Computed Mutations in a Minibinder Against an EF-Hand Domain-Containing Protein

The site addressed here is a charged, mostly helical surface on an EF-hand domain-containing protein from Aeromicrobium. Acidic side chains dominate it, a few basic ones sit among them, and the uncharged ground between is small: some alanines, a valine, a threonine and one tyrosine. A binder must therefore match charges of both signs at close quarters while finding enough nonpolar contact to hold on. The sequence studied may be one domain of the full protein.

Target sequence: MAHLSDEHLKAAQAVVERVGAYQETAPDRDTAKELRDGMEEAGVALSDGDLATLVDAIDDRGVVDVAEVLG

The starting binder was a 91-residue minibinder that met the target with two of its helices, helix 1 and helix 3.

Starting binder sequence: SYNEMTVDEVEELIKEFKKEADGVPDEELDEFFENAKNGIEDMANDFVEKLKEEGASEEEIKIHKEKFKKLMPILINELRIIVELKRAESQ

Predicted starting complex, target first:
């Protein structure tokens, strides 16, 4: 799991909530692209492995808890 | 015709909010956030009016209202977190 500050964990969680919501509002969107772009915009640096783990979780379950999934 | 608020529009809104927040003094951040929140609500209303002008069915309007109703609090929360990060940086 990446070691994120409390502030960056909140920011990562907000990105995941938005990207997860796209499954209902814009289902044709590329989850991996949207997650990467959102994390970059938020200033959150995740490894490629952590990003892939989150993408799989979002594709499977929608909005997920970042700390739980990566923990 | 396309009558759905796009992911690109949402992401542009977040980018512009973050850029504008850089120039906002800490004591004005709460008002800045509230103005942006009101702007999002106005945008949602404008989108619905555009759908009506384009002749969208009541079912199409309902579907888009429900999508925006779900997305709007998520957007507002993300903007709030941007303000929290900005405030933390000033310490």
């Amino acid at each position: 799991m990446a070691h994120l500050s409390d502030e960056h964990l909140k920011a990562a969680q907000a990105v995941v909530e938005r990207v997860g919501a796209y499954q209902e509002t814009a289902p044709d969107r590329d989850t991996a692209k949207e997650l990467r772009d959102g994390m970059e915009e938020a200033g959150v640096a995740l490894s490629d492995g952590d990003l892939a783990t989150l993408v799989d979780a979002i594709d499977d379950r929608g909005v997920v808890d970042v700390a739980e999934v990566l923990g | 015709s396309y009558n759905e608020m796009t992911v690109d529009e949402v992401e542009e809104l977040i980018k512009e909010f973050k850029k504008e927040a850089d120039g906002v003094p800490d004591e004005e951040l709460d008002e800045f956030f509230e103005n942006a929140k009101n702007g999002i609500e106005d945008m949602a209303n404008d989108f619905v009016e555009k759908l009506k002008e384009e002749g969208a069915s009541e079912e199409e309007i309902k579907i888009h209202k429900e999508k925006f109703k779900k997305l709007m609090p998520i957007l507002i929360n993300e903007l709030r977190i941007i303000v929290e990060l900005k405030r933390a940086e000033s310490q």

All structures were predicted, and whether a mutation helped, hurt or left binding unchanged was judged by calculation, not by experiment.

In the starting model, helix 1 of the binder placed Val7 against target Tyr22 and Arg29, Glu11 in a salt bridge with target Arg18, and Lys15 and Lys18 beside target Glu41. Helix 3 placed Lys67 and Lys70 near target Thr25 and Glu24, Ile74 and Glu78 around target Arg18, Ile81 over target Lys10 and Ala11, and Leu85 against target Glu7. Each step below changed one binder residue and was compared with the reference, meaning the best design up to that point.

Step 1. The mutation E78D shortened an acidic side chain on helix 3. Glu78 had rested against target Ala14 and formed a salt bridge with target Arg18. The variant was far less likely to bind, by the model, and the reference was kept. No trustworthy pose came back, so the new contacts are unknown. Aspartate keeps the negative charge but is one carbon shorter, so reduced reach toward target Arg18 is a possible reason.

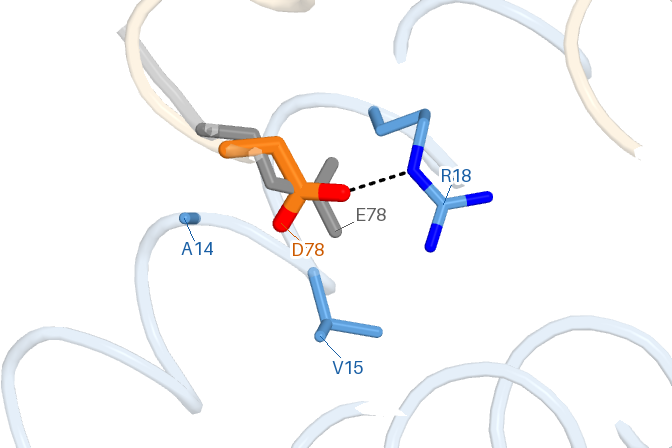
E78D, with the old side chain gray, the new one orange, and target Ala14, Val15 and Arg18 blue. Dashes in these pictures mark polar contacts in a single prediction; the text follows the consensus of the predictions, so the two can differ.

Step 2. I61L exchanged one nonpolar side chain for another of the same size on helix 3. Ile61 had no lasting contact with the target. The calculation neither favored nor disfavored the change, and the reference stayed as it was. Leu61 also made no lasting target contact, which fits the flat result.

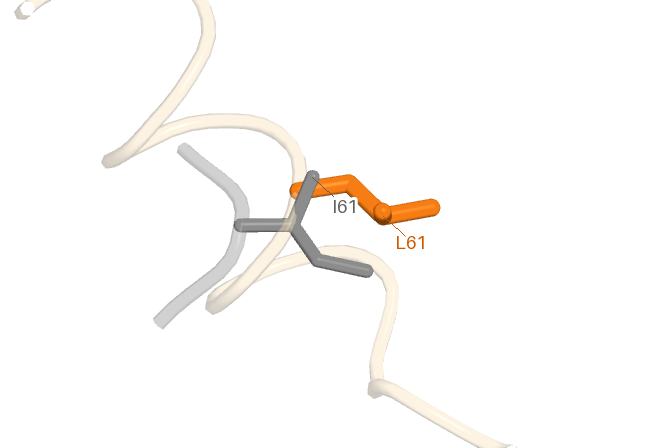
I61L, where no target residue is close enough to be drawn.

Step 3. K67E reversed a charge on helix 3. The side chain of Lys67 had hydrogen-bonded to the backbone of target Thr25 and lain against that residue. The mutation was strongly disfavored by the calculation and was not carried forward. The model gave no reliable placement for Glu67. A likely reason is the reversed charge, since target Glu24 is the immediate neighbor of Thr25 and would repel a second acid.

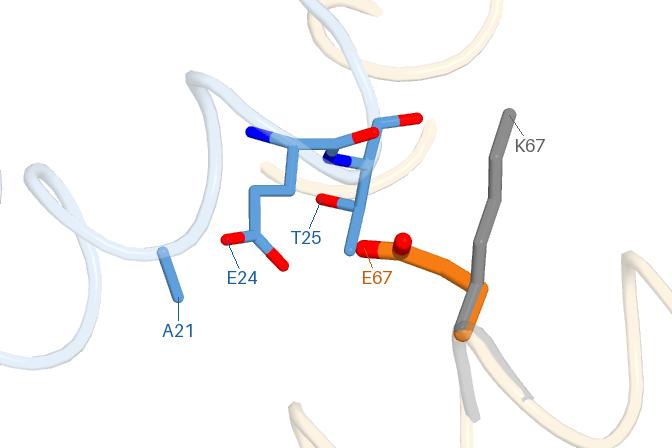
K67E laid onto the earlier design's pose, with target Ala21, Glu24 and Thr25.

Step 4. E78L returned to position 78, this time replacing the acid with a nonpolar side chain of similar size. The reference still had Glu78 against target Ala14 and paired with target Arg18. By the model, the leucine variant was far less likely to bind, and Glu78 was retained. The predicted pose was again too uncertain to read. Leucine could still cover an alanine but cannot pair with an arginine, so the lost charge is the probable cause.

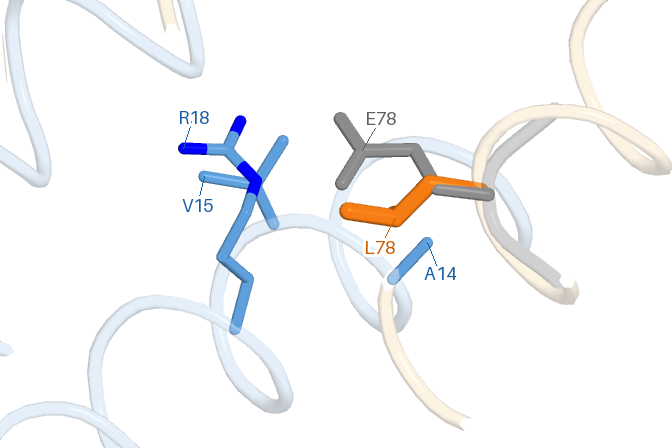
E78L laid onto the earlier design's pose, with target Ala14, Val15 and Arg18.

Step 5. L71E put an acid in place of a nonpolar residue on helix 3. Leu71 had only grazed target Tyr22. The calculation disfavored the mutation by a wide margin, and the reference did not change. No dependable pose was obtained for Glu71. The slight contact of Leu71 does not account for so large an effect; a charge placed beside an aromatic ring, where a nonpolar group had been, may have contributed.

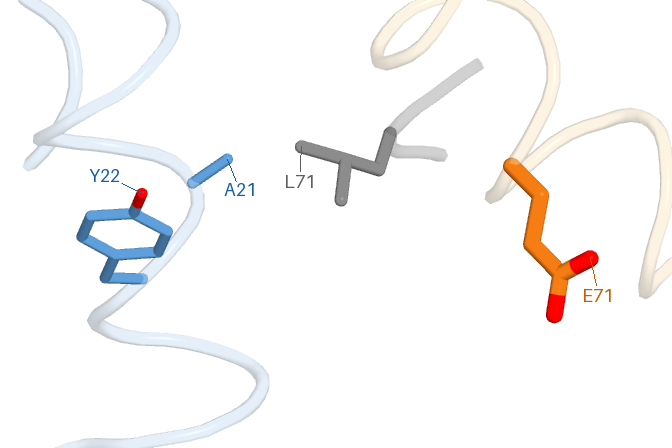
L71E, with target Ala21 and Tyr22.

Step 6. A88H enlarged a small residue near the end of helix 3. Ala88 had made only marginal contact with target Glu7. The variant was about as likely to bind as the reference, by the model, and was not adopted. His88 did settle against target Glu7; elsewhere, Glu11 gained a salt bridge with target Arg29 and Leu71 came to rest on target Thr25. Why these added contacts brought no predicted gain is not evident from the model.

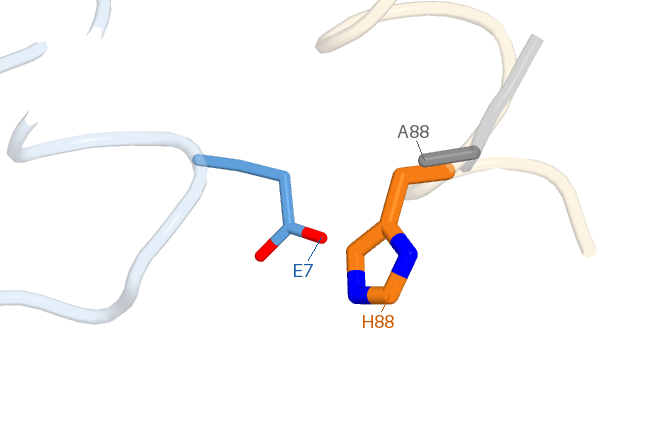
A88H, with target Glu7.

Step 7. L85K replaced a nonpolar side chain on helix 3 with a basic one. Leu85 had lain against target Glu7. The outcome was a large loss: the variant was far less likely to bind, by the model, and Leu85 stayed. No confident placement was available for Lys85. Opposite charges might have been expected to attract here, so the loss of a nonpolar side chain probably mattered more than any pairing with target Glu7.

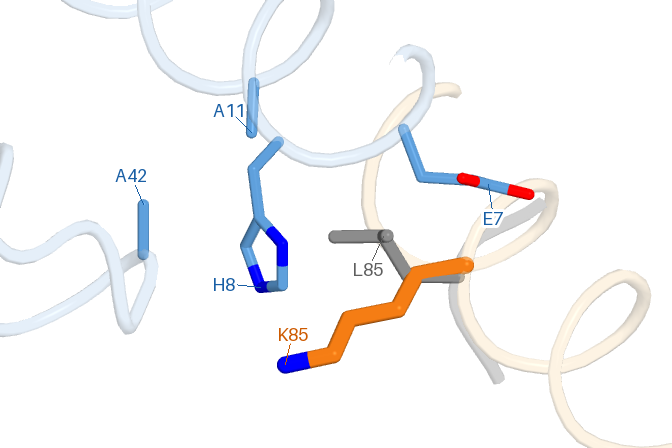
L85K laid onto the earlier design's pose, with target Glu7, His8, Ala11 and Ala42.

Step 8. K18R swapped one basic residue for another on helix 1. The side chain of Lys18 had hydrogen-bonded to the backbone of target Glu41. The mutation was favored by the calculation, and the design carrying Arg18 became the new reference. The binder's Arg18 kept that hydrogen bond and also lay against target Glu41 and Ala42. Arginine's larger side chain plausibly supplied the extra contact without giving up the positive charge.

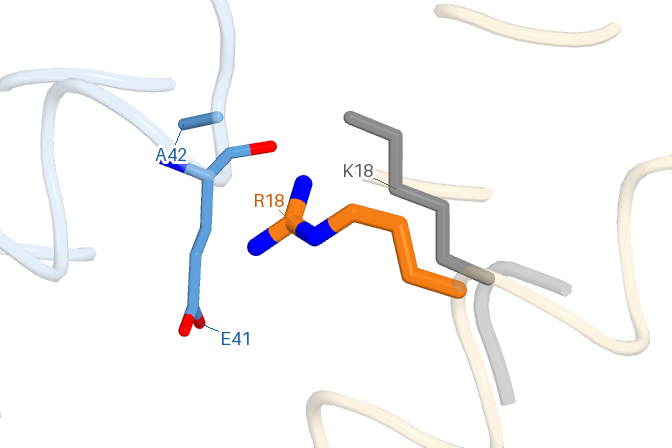
K18R, with target Glu41 and Ala42.

Step 9. R18E reversed the charge at the same binder position. Arg18 had held the backbone of target Glu41 and covered part of target Glu41 and Ala42. This variant was far less likely to bind, by the model, and the reference kept its arginine. The pose was not reliable enough to show what Glu18 did. Repulsion between two acids, binder Glu18 and target Glu41, is the simplest explanation.

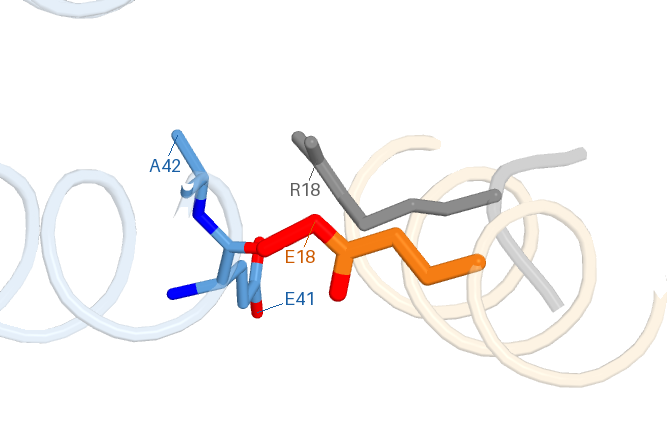
R18E, with target Glu41 and Ala42.

Step 10. K15R made a second lysine-to-arginine exchange on helix 1. In the current reference, Lys15 had touched target Glu41 only lightly. The calculation favored the mutation, and Arg15 was carried forward alongside Arg18. Arg15 formed a salt bridge with target Glu41. Both residues are positively charged, so the gain probably reflects arginine's longer side chain and broader charged group.

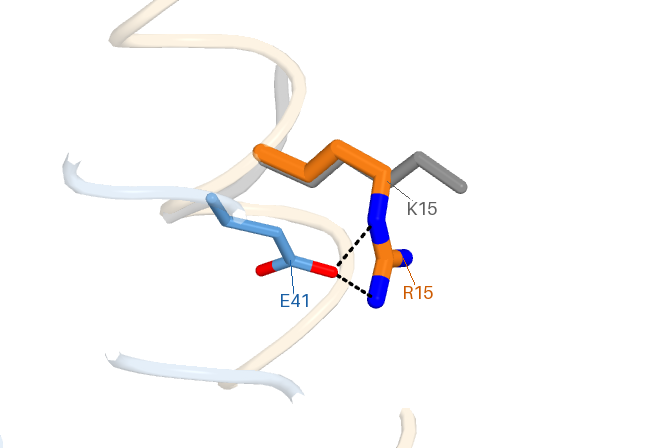
K15R, with target Glu41.

Step 11. E11L removed an acid from the middle of the helix 1 contact. By this stage Glu11 formed salt bridges with target Arg18 and Arg29 and a hydrogen bond with target Tyr22, although it also sat near the like charge of target Glu34. The change was heavily disfavored by the calculation and was dropped. Leu11 had no trustworthy pose. Leucine can form neither salt bridges nor side-chain hydrogen bonds, so the loss of those polar contacts probably outweighed any relief from target Glu34.

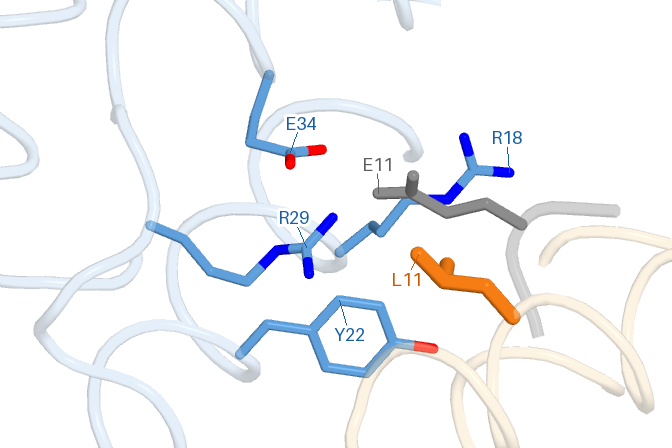
E11L, with target Arg18, Tyr22, Arg29 and Glu34.

Step 12. E78D was tried again, now in a binder that carried Arg15 and Arg18. Glu78 still rested against target Ala14 and paired with target Arg18. The variant was less likely to bind, by the model, though the loss was smaller than in Step 1, and Glu78 remained. This time the pose could be read: Asp78 kept both the Ala14 contact and the salt bridge, and also lay against target Arg18. Its own contacts therefore do not explain the loss. Glu11, however, gave up its salt bridge with target Arg29 and moved near the like charge of target Glu41, which may have contributed.

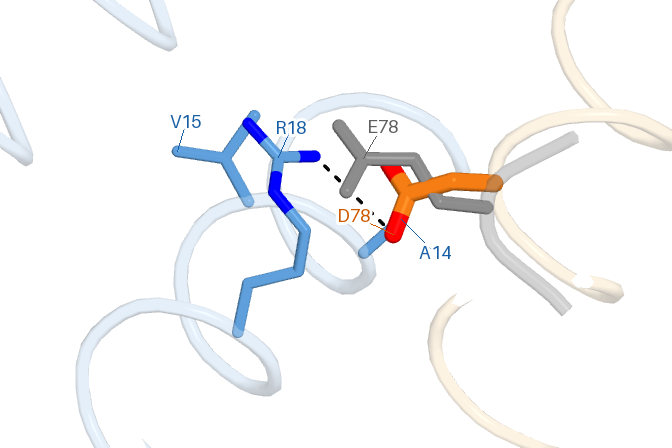
E78D in the later reference, with target Ala14, Val15 and Arg18.

Step 13. L71Y placed an aromatic residue at a position where an acid had been tried in Step 5. In the current reference, Leu71 lay against target Thr25. The tyrosine variant was more likely to bind, by the model, and became the reference. Tyr71 spread over target Ala21, Glu24 and Thr25 and hydrogen-bonded to Glu24. Ala88 also came to rest on target Glu7, while Lys67 lost its contact with the side of target Thr25. Tyrosine offers both a broad ring and a polar hydroxyl, a combination that seems suited to this mixed patch.

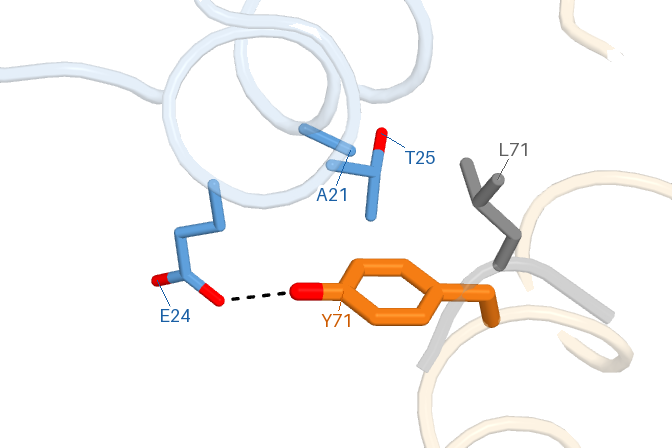
L71Y, with target Ala21, Glu24 and Thr25.

Step 14. D8T removed a negative charge near the start of helix 1. Asp8 had formed a salt bridge with target Arg29. The calculation disfavored this mutation strongly, and Asp8 was kept. Thr8 had no lasting contact with the target. Glu11 lost its salt bridge with target Arg18 and its hydrogen bond with target Tyr22, and the hydrogen bond of Tyr71 moved from target Glu24 to Thr25. The most direct explanation is the missing charge opposite target Arg29, which threonine cannot replace.

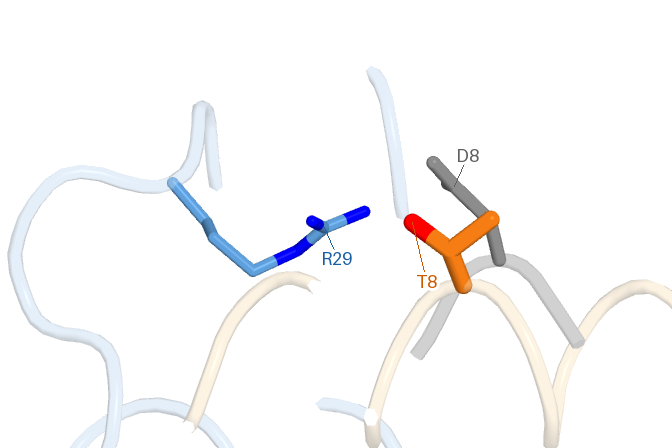
D8T, with target Arg29.

Step 15. V7P introduced a proline near the start of helix 1. Val7 had lain against target Tyr22 and Arg29. The model rated the variant more likely to bind, and Pro7 was carried forward. Pro7 kept both contacts. The backbone of Met5 gained a hydrogen bond to target Tyr22, and Tyr71 now also lay against Tyr22. Glu11 lost the same two contacts as in Step 14, and the hydrogen bond of Tyr71 again moved to target Thr25, so those shifts alone do not signal a poorer design. Proline is often well tolerated in the first turn of a helix, and a steadier helix start may have helped.

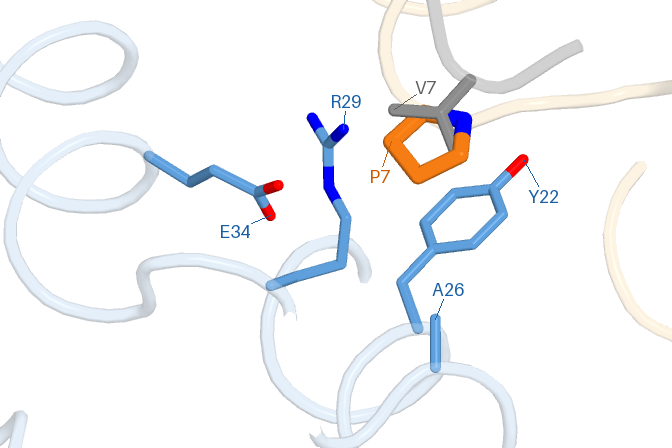
V7P, with target Tyr22, Ala26, Arg29 and Glu34.

Step 16. N77D turned a neutral polar residue on helix 3 into an acid. Asn77 had made only faint contact with target Ala14 and Glu17. The variant was far less likely to bind, by the model, and the reference was unchanged. Asp77 had no lasting target contact, and Asp8 moved near the like charge of target Glu34. A new negative charge close to target Glu17 is a plausible cause, although the contacts alone do not explain the size of the loss.

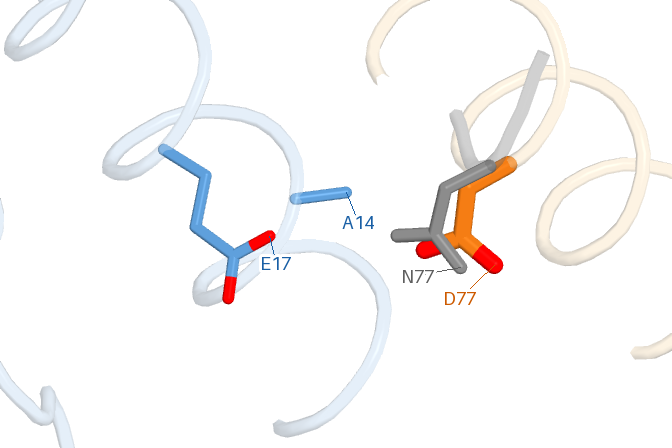
N77D, with target Ala14 and Glu17.

Step 17. A88E placed an acid near the end of helix 3. Ala88 had rested against target Glu7. The mutation was disfavored by the calculation, and Ala88 was retained. Glu88 formed a salt bridge with target Lys10 but also sat close to the like charge of target Glu7, while the binder's Arg18 regained contact with target Ala42. Repulsion from target Glu7 may have cancelled the benefit of the new pairing.

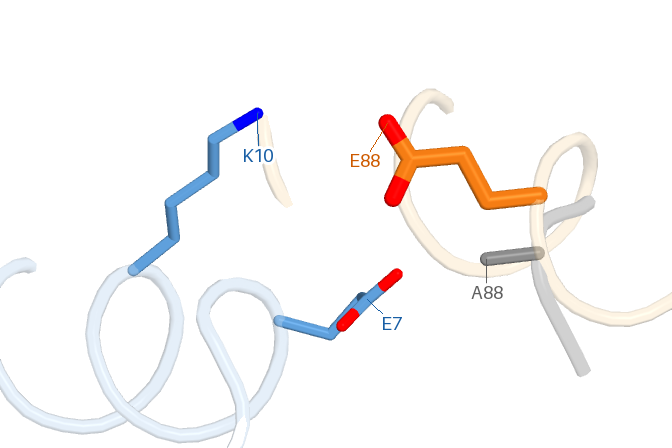
A88E, with target Glu7 and Lys10.

The best design overall was the reference reached in Step 15, which combined K18R, K15R, L71Y and V7P. It was far more likely to bind than the starting binder, by the model, and its predicted interface was confident.

Final binder sequence: SYNEMTPDEVEELIREFRKEADGVPDEELDEFFENAKNGIEDMANDFVEKLKEEGASEEEIKIHKEKFKKYMPILINELRIIVELKRAESQ

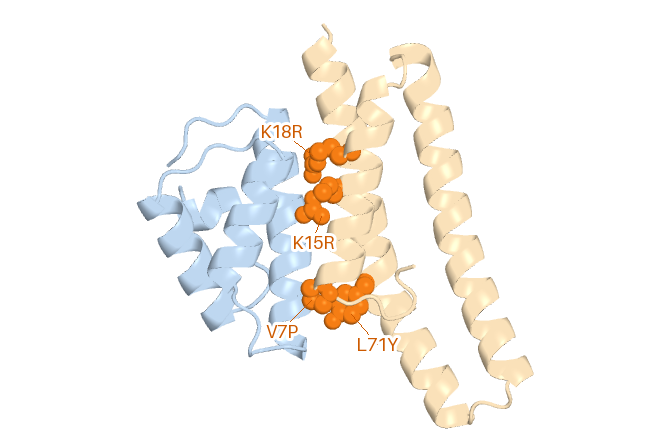
The whole final complex, with the target pale blue, the binder pale orange, and the side chains that differ from the start as orange spheres.

Taken together, the predictions favor a binder that answers this target's charges one by one and fills the small gaps between them. Around target Glu41, they favor arginine at binder positions 15 and 18; lysine was the weaker choice at both, and an acid at 18 was strongly disfavored. Around target Arg18 and Arg29, they favor acids. Position 78 wants glutamate in particular, since neither the shorter aspartate nor the uncharged leucine matched it, and position 8 wants aspartate rather than threonine. Glutamate at position 11 was strongly preferred to leucine when tested, but it later lost its listed favorable contacts in a design that was predicted to be better, so its role in the final binder is less certain.

Near target Tyr22, Glu24 and Thr25, position 71 favors tyrosine over leucine, and glutamate fared badly there in an earlier reference. Position 67 favored lysine over glutamate, though Lys67 has no listed contact in the final model. Proline suits position 7, where it keeps the contacts valine made. At the far end of helix 3, position 85 favors leucine over lysine. Position 88 does well with a small alanine; histidine brought no predicted gain, and glutamate a loss. Ile14, Lys70, Ile74 and Ile81 also contact the target in the final model, but they were never varied, so their importance is untested.

The clearest thing to avoid is a new acid facing the target's own acids: every added acid, at positions 18, 67, 71, 77 and 88, was disfavored. Matching charge is not sufficient, however, as lysine at position 85 showed. Changes away from the interface, such as the one at position 61, offer little by these predictions.